# Minibinder design against nucleoid-associated protein Caur_0522

The target was the bacterial nucleoid-associated protein Caur_0522.

Target sequence: MNQRQLMQMAQQMQRQMQKVQEELAATIVEGTAGGGAITVKMNGHREVQSITISPEVVDPDDVEMLQDLLLVAINDASRKAQQLAEERMQPLTGGLKGLF

Starting binder sequence: MAEFLKRLARQAAARVPQYKPYLDQFIKLFDALANADDGGDKDPAYAAIFETYLGPLPADERRRLRREFERHKRSR

A model of the two together, with the target as the first chain:
Amino acid sequence: MNQRQLMQMAQQMQRQMQKVQEELAATIVEGTAGGGAITVKMNGHREVQSITISPEVVDPDDVEMLQDLLLVAINDASRKAQQLAEERMQPLTGGLKGLF
Amino acid sequence: MAEFLKRLARQAAARVPQYKPYLDQFIKLFDALANADDGGDKDPAYAAIFETYLGPLPADERRRLRREFERHKRSR
Repeated sequence: MNQRQLMQMAQQMQRQMQKVQEELAATIVEGTAGGGAITVKMNGHREVQSITISPEVVDPDDVEMLQDLLLVAINDASRKAQQLAEERMQPLTGGLKGLF
Repeated sequence: MAEFLKRLARQAAARVPQYKPYLDQFIKLFDALANADDGGDKDPAYAAIFETYLGPLPADERRRLRREFERHKRSR
């Protein structure tokens, strides 16, 4: 390949990565806890978008259970967001594998 | 130049592992440029490809890599 072709490939890869970043920002994953009593929505950049809490798990005499459920739901959402980011990066690896 | 830029890309991938698949592809491009069969001066192409791969990186990493590239140019 010549220098011009290599620069065109670099520009294509940059554009593909920019598109992946935009898709991650727009894509929502959900983490849950307590059988769905708590739902945390994150985008692919791990930015929390919303939290939903069922009143059934809000007990003033047991705040620690609510905290534990929130931790589970947040970490579940975070793992899913990480997996989403890895999956969206996979085509970049595959797209150049046949060239080299 | 190719070995320097590949080292920078590997260091960046270690600091921002989420970007490793992207950065690994540029390591392949730098190798391909080193072996390109045209006879022209390759330094402008190295610089242009380097600037291209910086674009989507986090701002802190872009600044670090650009600083290292400029330091390397002055030391040669």

All structures and binding outcomes described here were predicted by computation, and none was measured in an assay.

## Helix 2 and its flanking loops

The first edit, Lys28Pro, replaced a lysine in the binder's helix 2 that rested against target Phe100. Predicted binding after the edit was about the same, so the starting design remained the parent, the best design so far and the basis for the next variant. The proline touched target Leu96 instead. Trading one nonpolar contact for another may have evened out, although proline usually strains a helix.

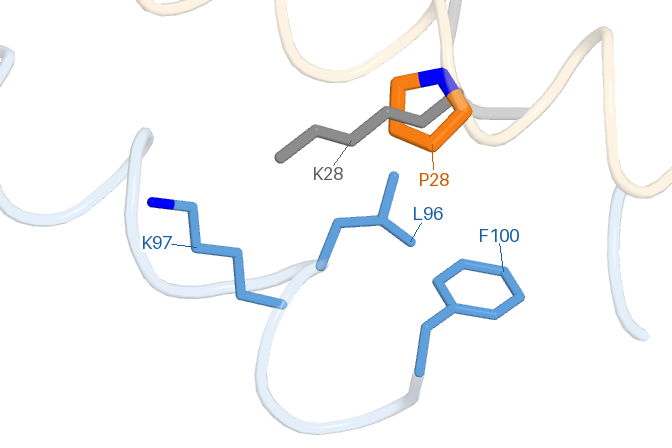
Lys28Pro near target Leu96, Lys97 and Phe100, with the old side chain in gray, the new one in orange and target residues in blue. Throughout, dashed lines are the polar contacts of just the one model drawn; a bond that most other predictions lack is treated as absent in the text.

Ala36Phe enlarged a binder loop residue that only grazed target Met1. Modeling suggested that the binder lost much of its affinity, and the edit was dropped. The variant could not be placed reliably on the target, so its contacts were unknown. The loop may have lacked room for an aromatic ring.

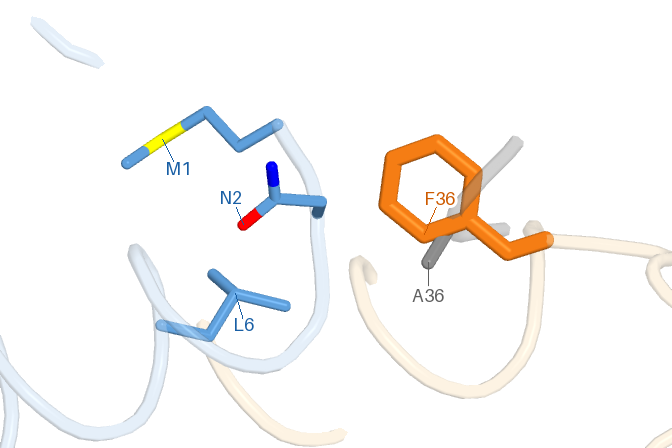
Ala36Phe, laid onto the parent's pose, with target Met1, Asn2 and Leu6.

Next came Asp38Glu, in the same loop. The aspartate lay against target Asn2 and Gln3 and hydrogen-bonded to both the backbone and side chain of Gln3. The edit was predicted to hurt binding badly and was not kept. No dependable bound structure emerged. Since glutamate preserved the charge, its extra methylene may have pushed the carboxylate out of hydrogen-bonding position.

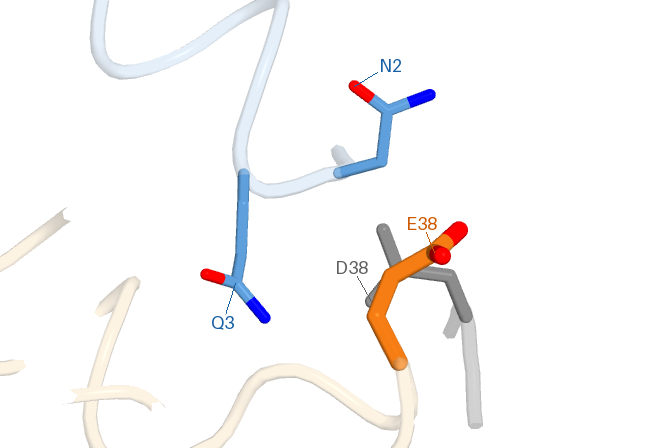
Asp38Glu with target Asn2 and Gln3.

Tyr19Arg altered the binder loop before helix 2, where the tyrosine contacted target Met17 and hydrogen-bonded to target Gln21. This variant was computed to bind more weakly than the parent and was set aside. Arginine only brushed Met17 and made no bond to Gln21. A few contacts appeared elsewhere, but binder Thr52 lost its backbone hydrogen bond to target Gln14. A flexible, charged chain was probably a poor substitute for a ring with a polar tip.

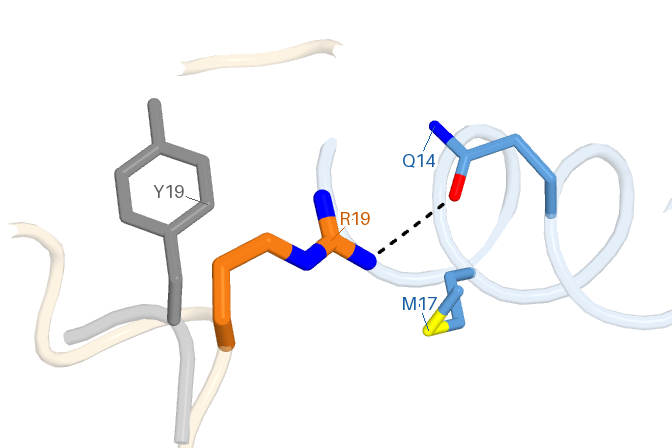
Tyr19Arg with target Gln14 and Met17, the parent laid onto the new pose.

Asp38Asn exchanged the binder aspartate that held target Asn2 and Gln3 for its neutral amide. Under this edit, the modeled interface became far weaker, and the parent stayed. There was no trustworthy pose to inspect. Asparagine kept the size and glutamate had kept the charge, which suggested that the site needed both a short reach and a carboxylate.

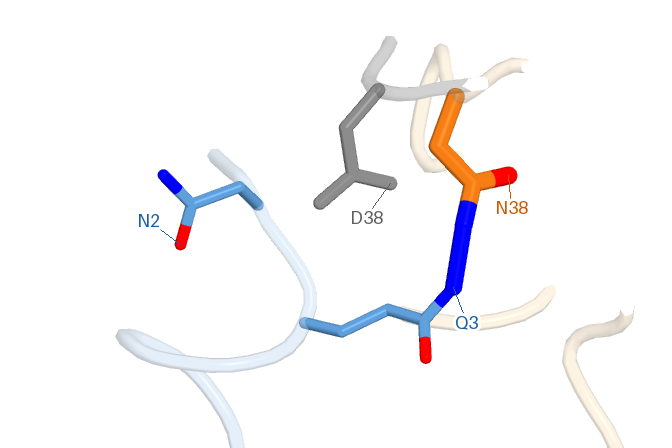
Asp38Asn with target Asn2 and Gln3.

Leu29Met changed a helix 2 residue seated among target Met9, Ala10 and Met13. The variant was expected to fall far short of the parent in binding and was discarded. Its placement on the target was uncertain. Both side chains are hydrophobic, so leucine's branched, less flexible shape may have been what mattered.

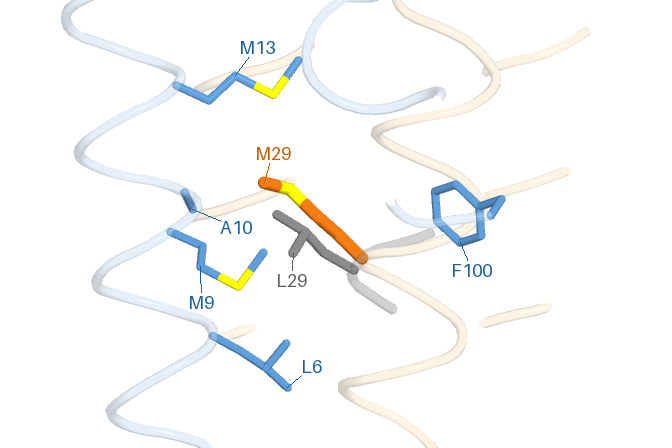
Leu29Met with target Leu6, Met9, Ala10, Met13 and Phe100.

## Helices 2 and 3 along the target's N-terminal helix

Tyr19Thr/Gln25Trp/Ala48Leu changed three binder sites. Tyr19 had engaged target Met17 and Gln21, Gln25 had touched target Met13 and Leu96, and Ala48, in helix 3, had touched target Met7. Predicted binding after these edits was reduced, and none was carried forward. Thr19 made no lasting contact, Trp25 added target Phe100, and Leu48 stayed on Met7. The binder shifted, separating its Phe26 from target Ala10 and its Leu29 from target Met9 and Met13. Losing the tyrosine plausibly contributed, as with Tyr19Arg, but the effects could not be separated.

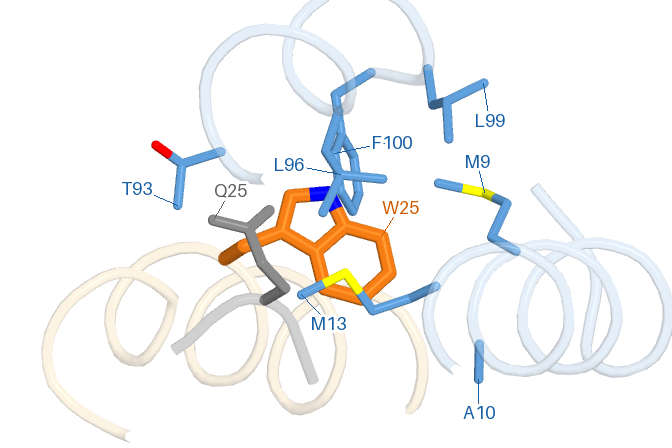
Gln25Trp with target Met9, Ala10, Met13, Thr93, Leu96, Leu99 and Phe100.

Tyr22Gln/Asp38Ser/Ile49Leu replaced a helix 2 tyrosine lying on target Gln14 and Met17, the loop aspartate bonded to target Gln3, and a helix 3 isoleucine against target Leu6, Met7 and Ala10. Modeling suggested a large loss of affinity, and the parent was retained. No reliable complex was obtained. Given the earlier edits at position 38, losing the aspartate might have been enough, though this variant did not isolate it.

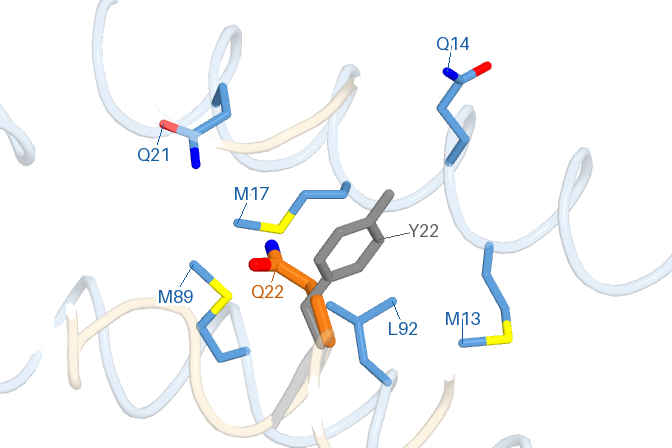
Tyr22Gln, laid onto the parent's pose, with target Met13, Gln14, Met17, Gln21, Met89 and Leu92.

Tyr22Thr, a single edit, removed that same binder ring from target Gln14 and Met17. It was predicted to hurt binding severely and was dropped. The bound arrangement was again unresolved. A short, beta-branched threonine probably could not cover the surface that tyrosine had, and it is also less suited to a helix.

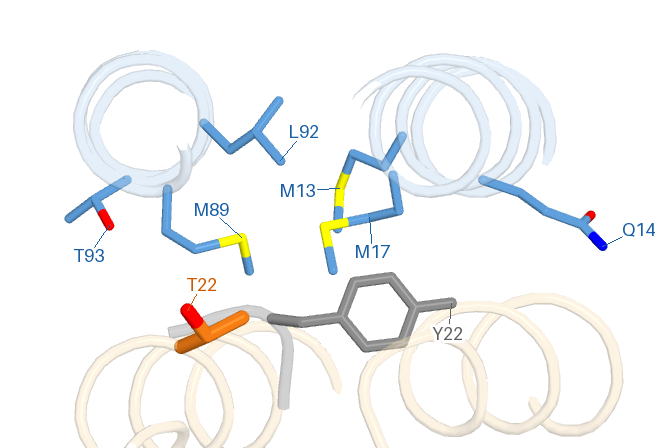
Tyr22Thr with target Met13, Gln14, Met17, Met89, Leu92 and Thr93.

Ile49Met changed only the helix 3 residue facing target Leu6, Met7 and Ala10. This variant was computed to bind more strongly and became the new parent. Met49 kept the contacts with Leu6 and Ala10. Farther away, binder Pro56 gained a contact with target Gln18 and a backbone hydrogen bond to target Gln21, while binder Leu29 lost target Met13. The local contacts did not explain the gain, but an unbranched side chain may have let helix 3 settle more favorably.

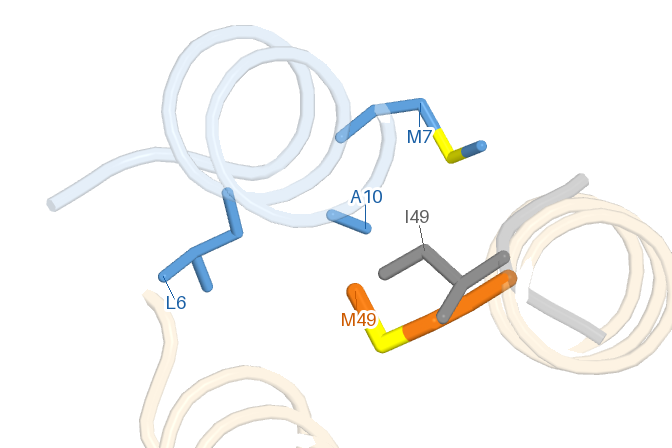
Ile49Met with target Leu6, Met7 and Ala10.

Ala36Leu/Asp38Ile/Thr52Lys was built on the Met49 parent. There, binder Ala36 skimmed the target's N-terminus, Asp38 bonded to the backbone of target Gln3, and Thr52 in helix 3 contacted target Met7, Ala10, Gln11 and Gln14. Under these edits, the predicted interface became much weaker, and they were not kept. Leu36 reached target Asn2 and Gln3, and Lys52 gave up Met7 but added a hydrogen bond to Gln11. Ile38 hardly met Gln3 and could not accept its hydrogen bond. That loss may have outweighed the additions, although no single edit could be blamed.

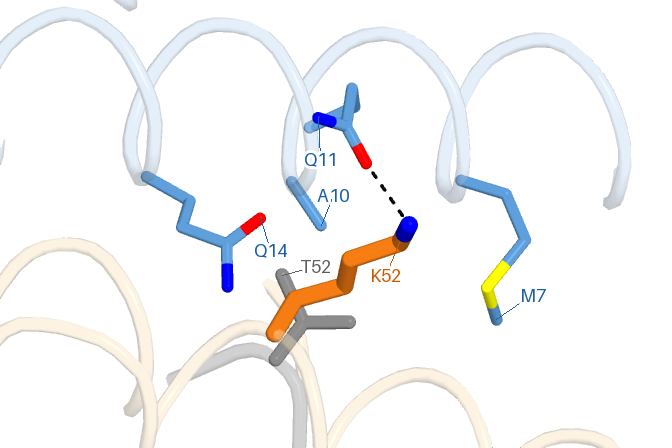
Thr52Lys with target Met7, Ala10, Gln11 and Gln14.

## Helix 2, its preceding loop and the target's C-terminal tail

Val16Tyr enlarged a binder loop residue that had no persistent contact with the target. The variant was expected to roughly equal the parent in binding and was not adopted. Tyrosine also stayed clear of the target, which probably explained the lack of effect, although binder Pro56 lost its contact with target Gln18.

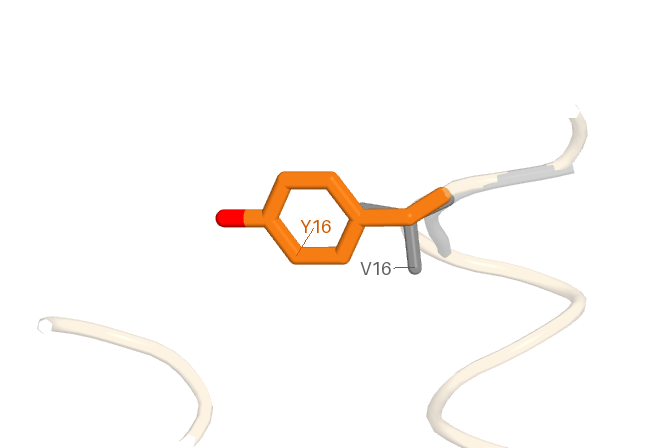
Val16Tyr, with no target residue near enough to draw.

Pro21Phe replaced a proline early in helix 2 that touched target Met89, Leu92 and Thr93. Predicted binding after the edit improved, and the parent now carried both Phe21 and Met49. The ring lay against Pro91, Leu96, Lys97 and Gly98 in the target's tail. Binder Gln18 picked up target Met89, and binder Gln25 moved its hydrogen bond from the backbone of target Thr93 to that of Leu99. Binder Pro56 lost target Gln18 and Gln21. The broad ring probably gave the largely nonpolar tail a better surface to fold against.

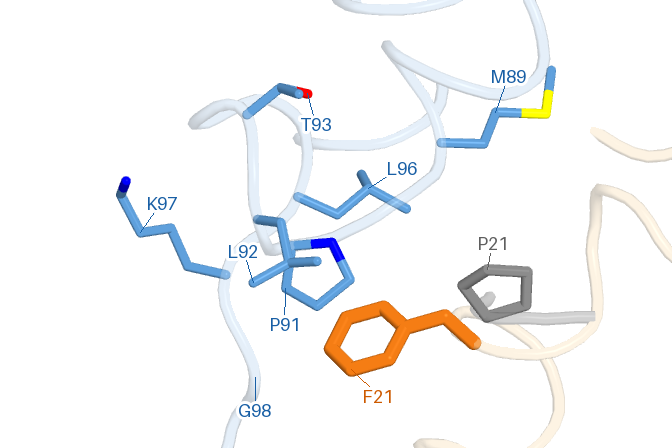
Pro21Phe with target Met89, Pro91, Leu92, Thr93, Leu96, Lys97 and Gly98.

Val16Tyr was then applied to this parent, in which the valine still made no stable target contact. Modeling suggested that the binder lost a great deal of affinity, and valine stayed. Tyr16 again did not engage the target. Binder Tyr22 gained target Gln14, but binder Gln25 and Leu29 lost target Gly98 and Leu99, respectively. The effect was presumably indirect, perhaps through the rearranged tail. An edit that had looked neutral in one parent did not stay neutral in the next.

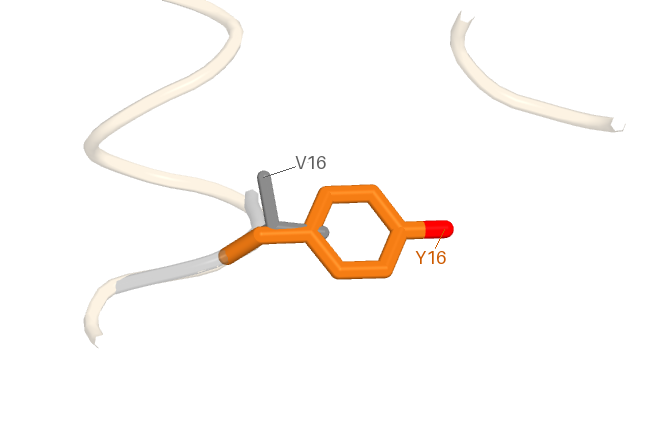
Val16Tyr, the parent laid onto the new pose, with no target residue near enough to draw.

Phe26Arg put a charge in helix 2 where a ring had covered target Ala10 and Met13. It was predicted to hurt binding greatly and was rejected. Arginine kept both contacts and added a hydrogen bond to the Ala10 backbone, but binder Phe21 lost target Pro91 and Leu96, and binder Gln18 lost target Met89. The new bond probably could not repay the cost of burying a charge on a nonpolar patch.

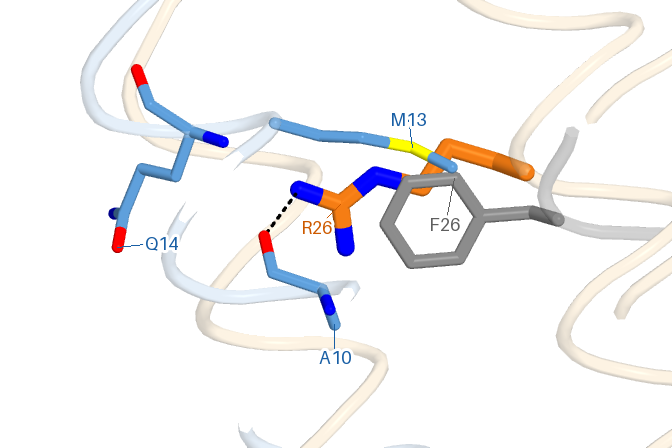
Phe26Arg with target Ala10, Met13 and Gln14.

## The edges of helix 3

Ala47Asp changed a helix 3 residue with no sustained target contact. This variant was computed to bind far more weakly than the parent and was dropped. The aspartate did not engage the target either, yet binder Phe21 lost target Lys97 and Gly98, and binder Gln25 also lost Gly98. Local contacts offered no explanation, though aspartate's low helix propensity might have unsettled the binder.

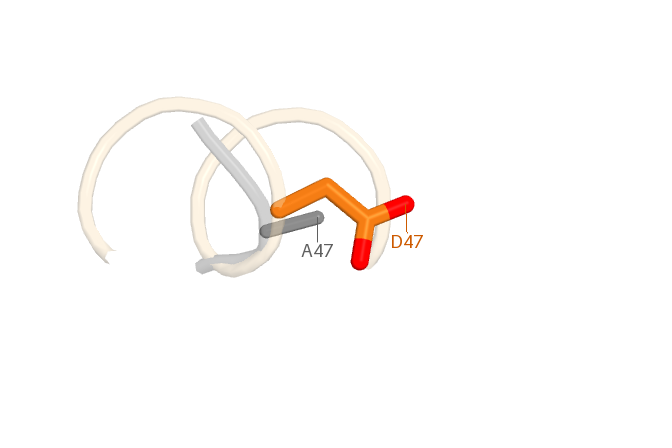
Ala47Asp, with no target residue near enough to draw.

Ala48Asp/Tyr53Met/Gly55Ala also lay in helix 3. Binder Ala48 had rested on target Met7, Tyr53 had no steady partner on the target, and Gly55 had only grazed target Gln14. Given these edits, the variant was expected to surpass the parent in binding, and all three were kept. Asp48 still touched Met7, Met53 stayed off the interface, and Ala55 now sat against Gln14. Binder Thr52 lost its backbone hydrogen bond to Gln14, and binder Gln25 lost target Gly98. Alanine may have steadied the helix while adding contact, but no edit was tested alone.

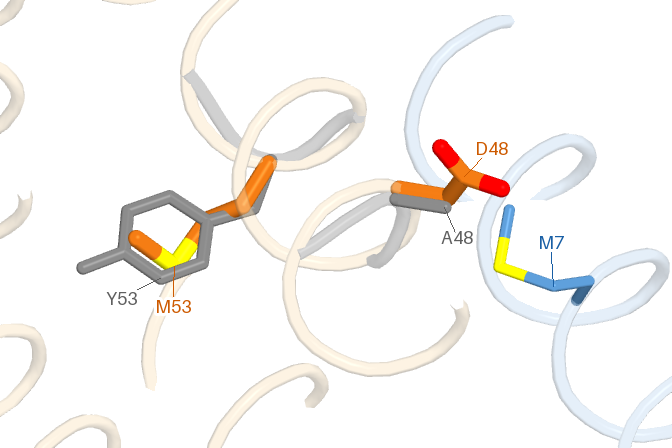
Ala48Asp/Tyr53Met with target Met7.

## The whole interface

The best design carried Pro21Phe/Ala48Asp/Ile49Met/Tyr53Met/Gly55Ala. It was predicted to bind far better than the starting design, and its interface was modeled with confidence.

Final binder sequence: MAEFLKRLARQAAARVPQYKFYLDQFIKLFDALANADDGGDKDPAYADMFETMLAPLPADERRRLRREFERHKRSR

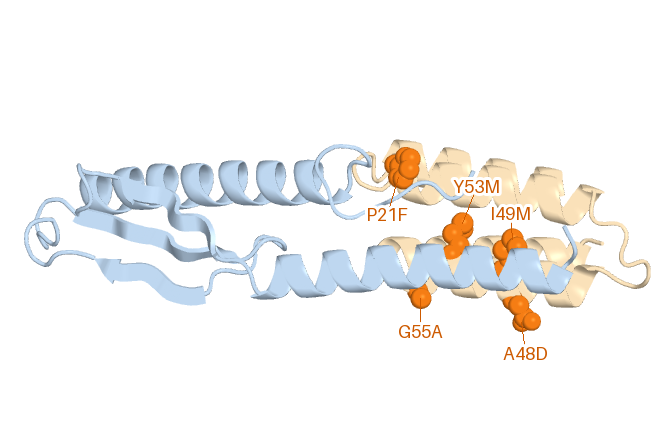
The final complex, with the target in pale blue, the binder in pale orange and side chains that differ from the start as orange spheres.

The predictions favored a binder that covered the target's methionine-rich N-terminal helix with nonpolar side chains while also holding its C-terminal tail. Along that helix, they favored binder Tyr19 and Tyr22 at target Met17, binder Phe26 at target Ala10 and Met13, and binder Leu29 at target Met9 and Ala10. Shape mattered site by site, since methionine was preferred to isoleucine at binder position 49 but did much worse than leucine at 29. At target Asn2 and Gln3, the preference was for the short carboxylate of binder Asp38. For the tail, it was an aromatic ring at binder position 21, accompanied by a hydrogen bond from binder Gln25 to the target backbone. Binder Asp48, Met53 and Ala55 were supported only as a set.

The predictions disfavored every variant that replaced binder Asp38, removed a ring at 19, 22 or 26, or enlarged Ala36. They also weighed against aspartate at 47 and, once Phe21 was present, tyrosine at 16, although neither position made steady contact with the target. Overall, they favored preserving the nonpolar fit and the loop aspartate over adding a hydrogen bond at the expense of either.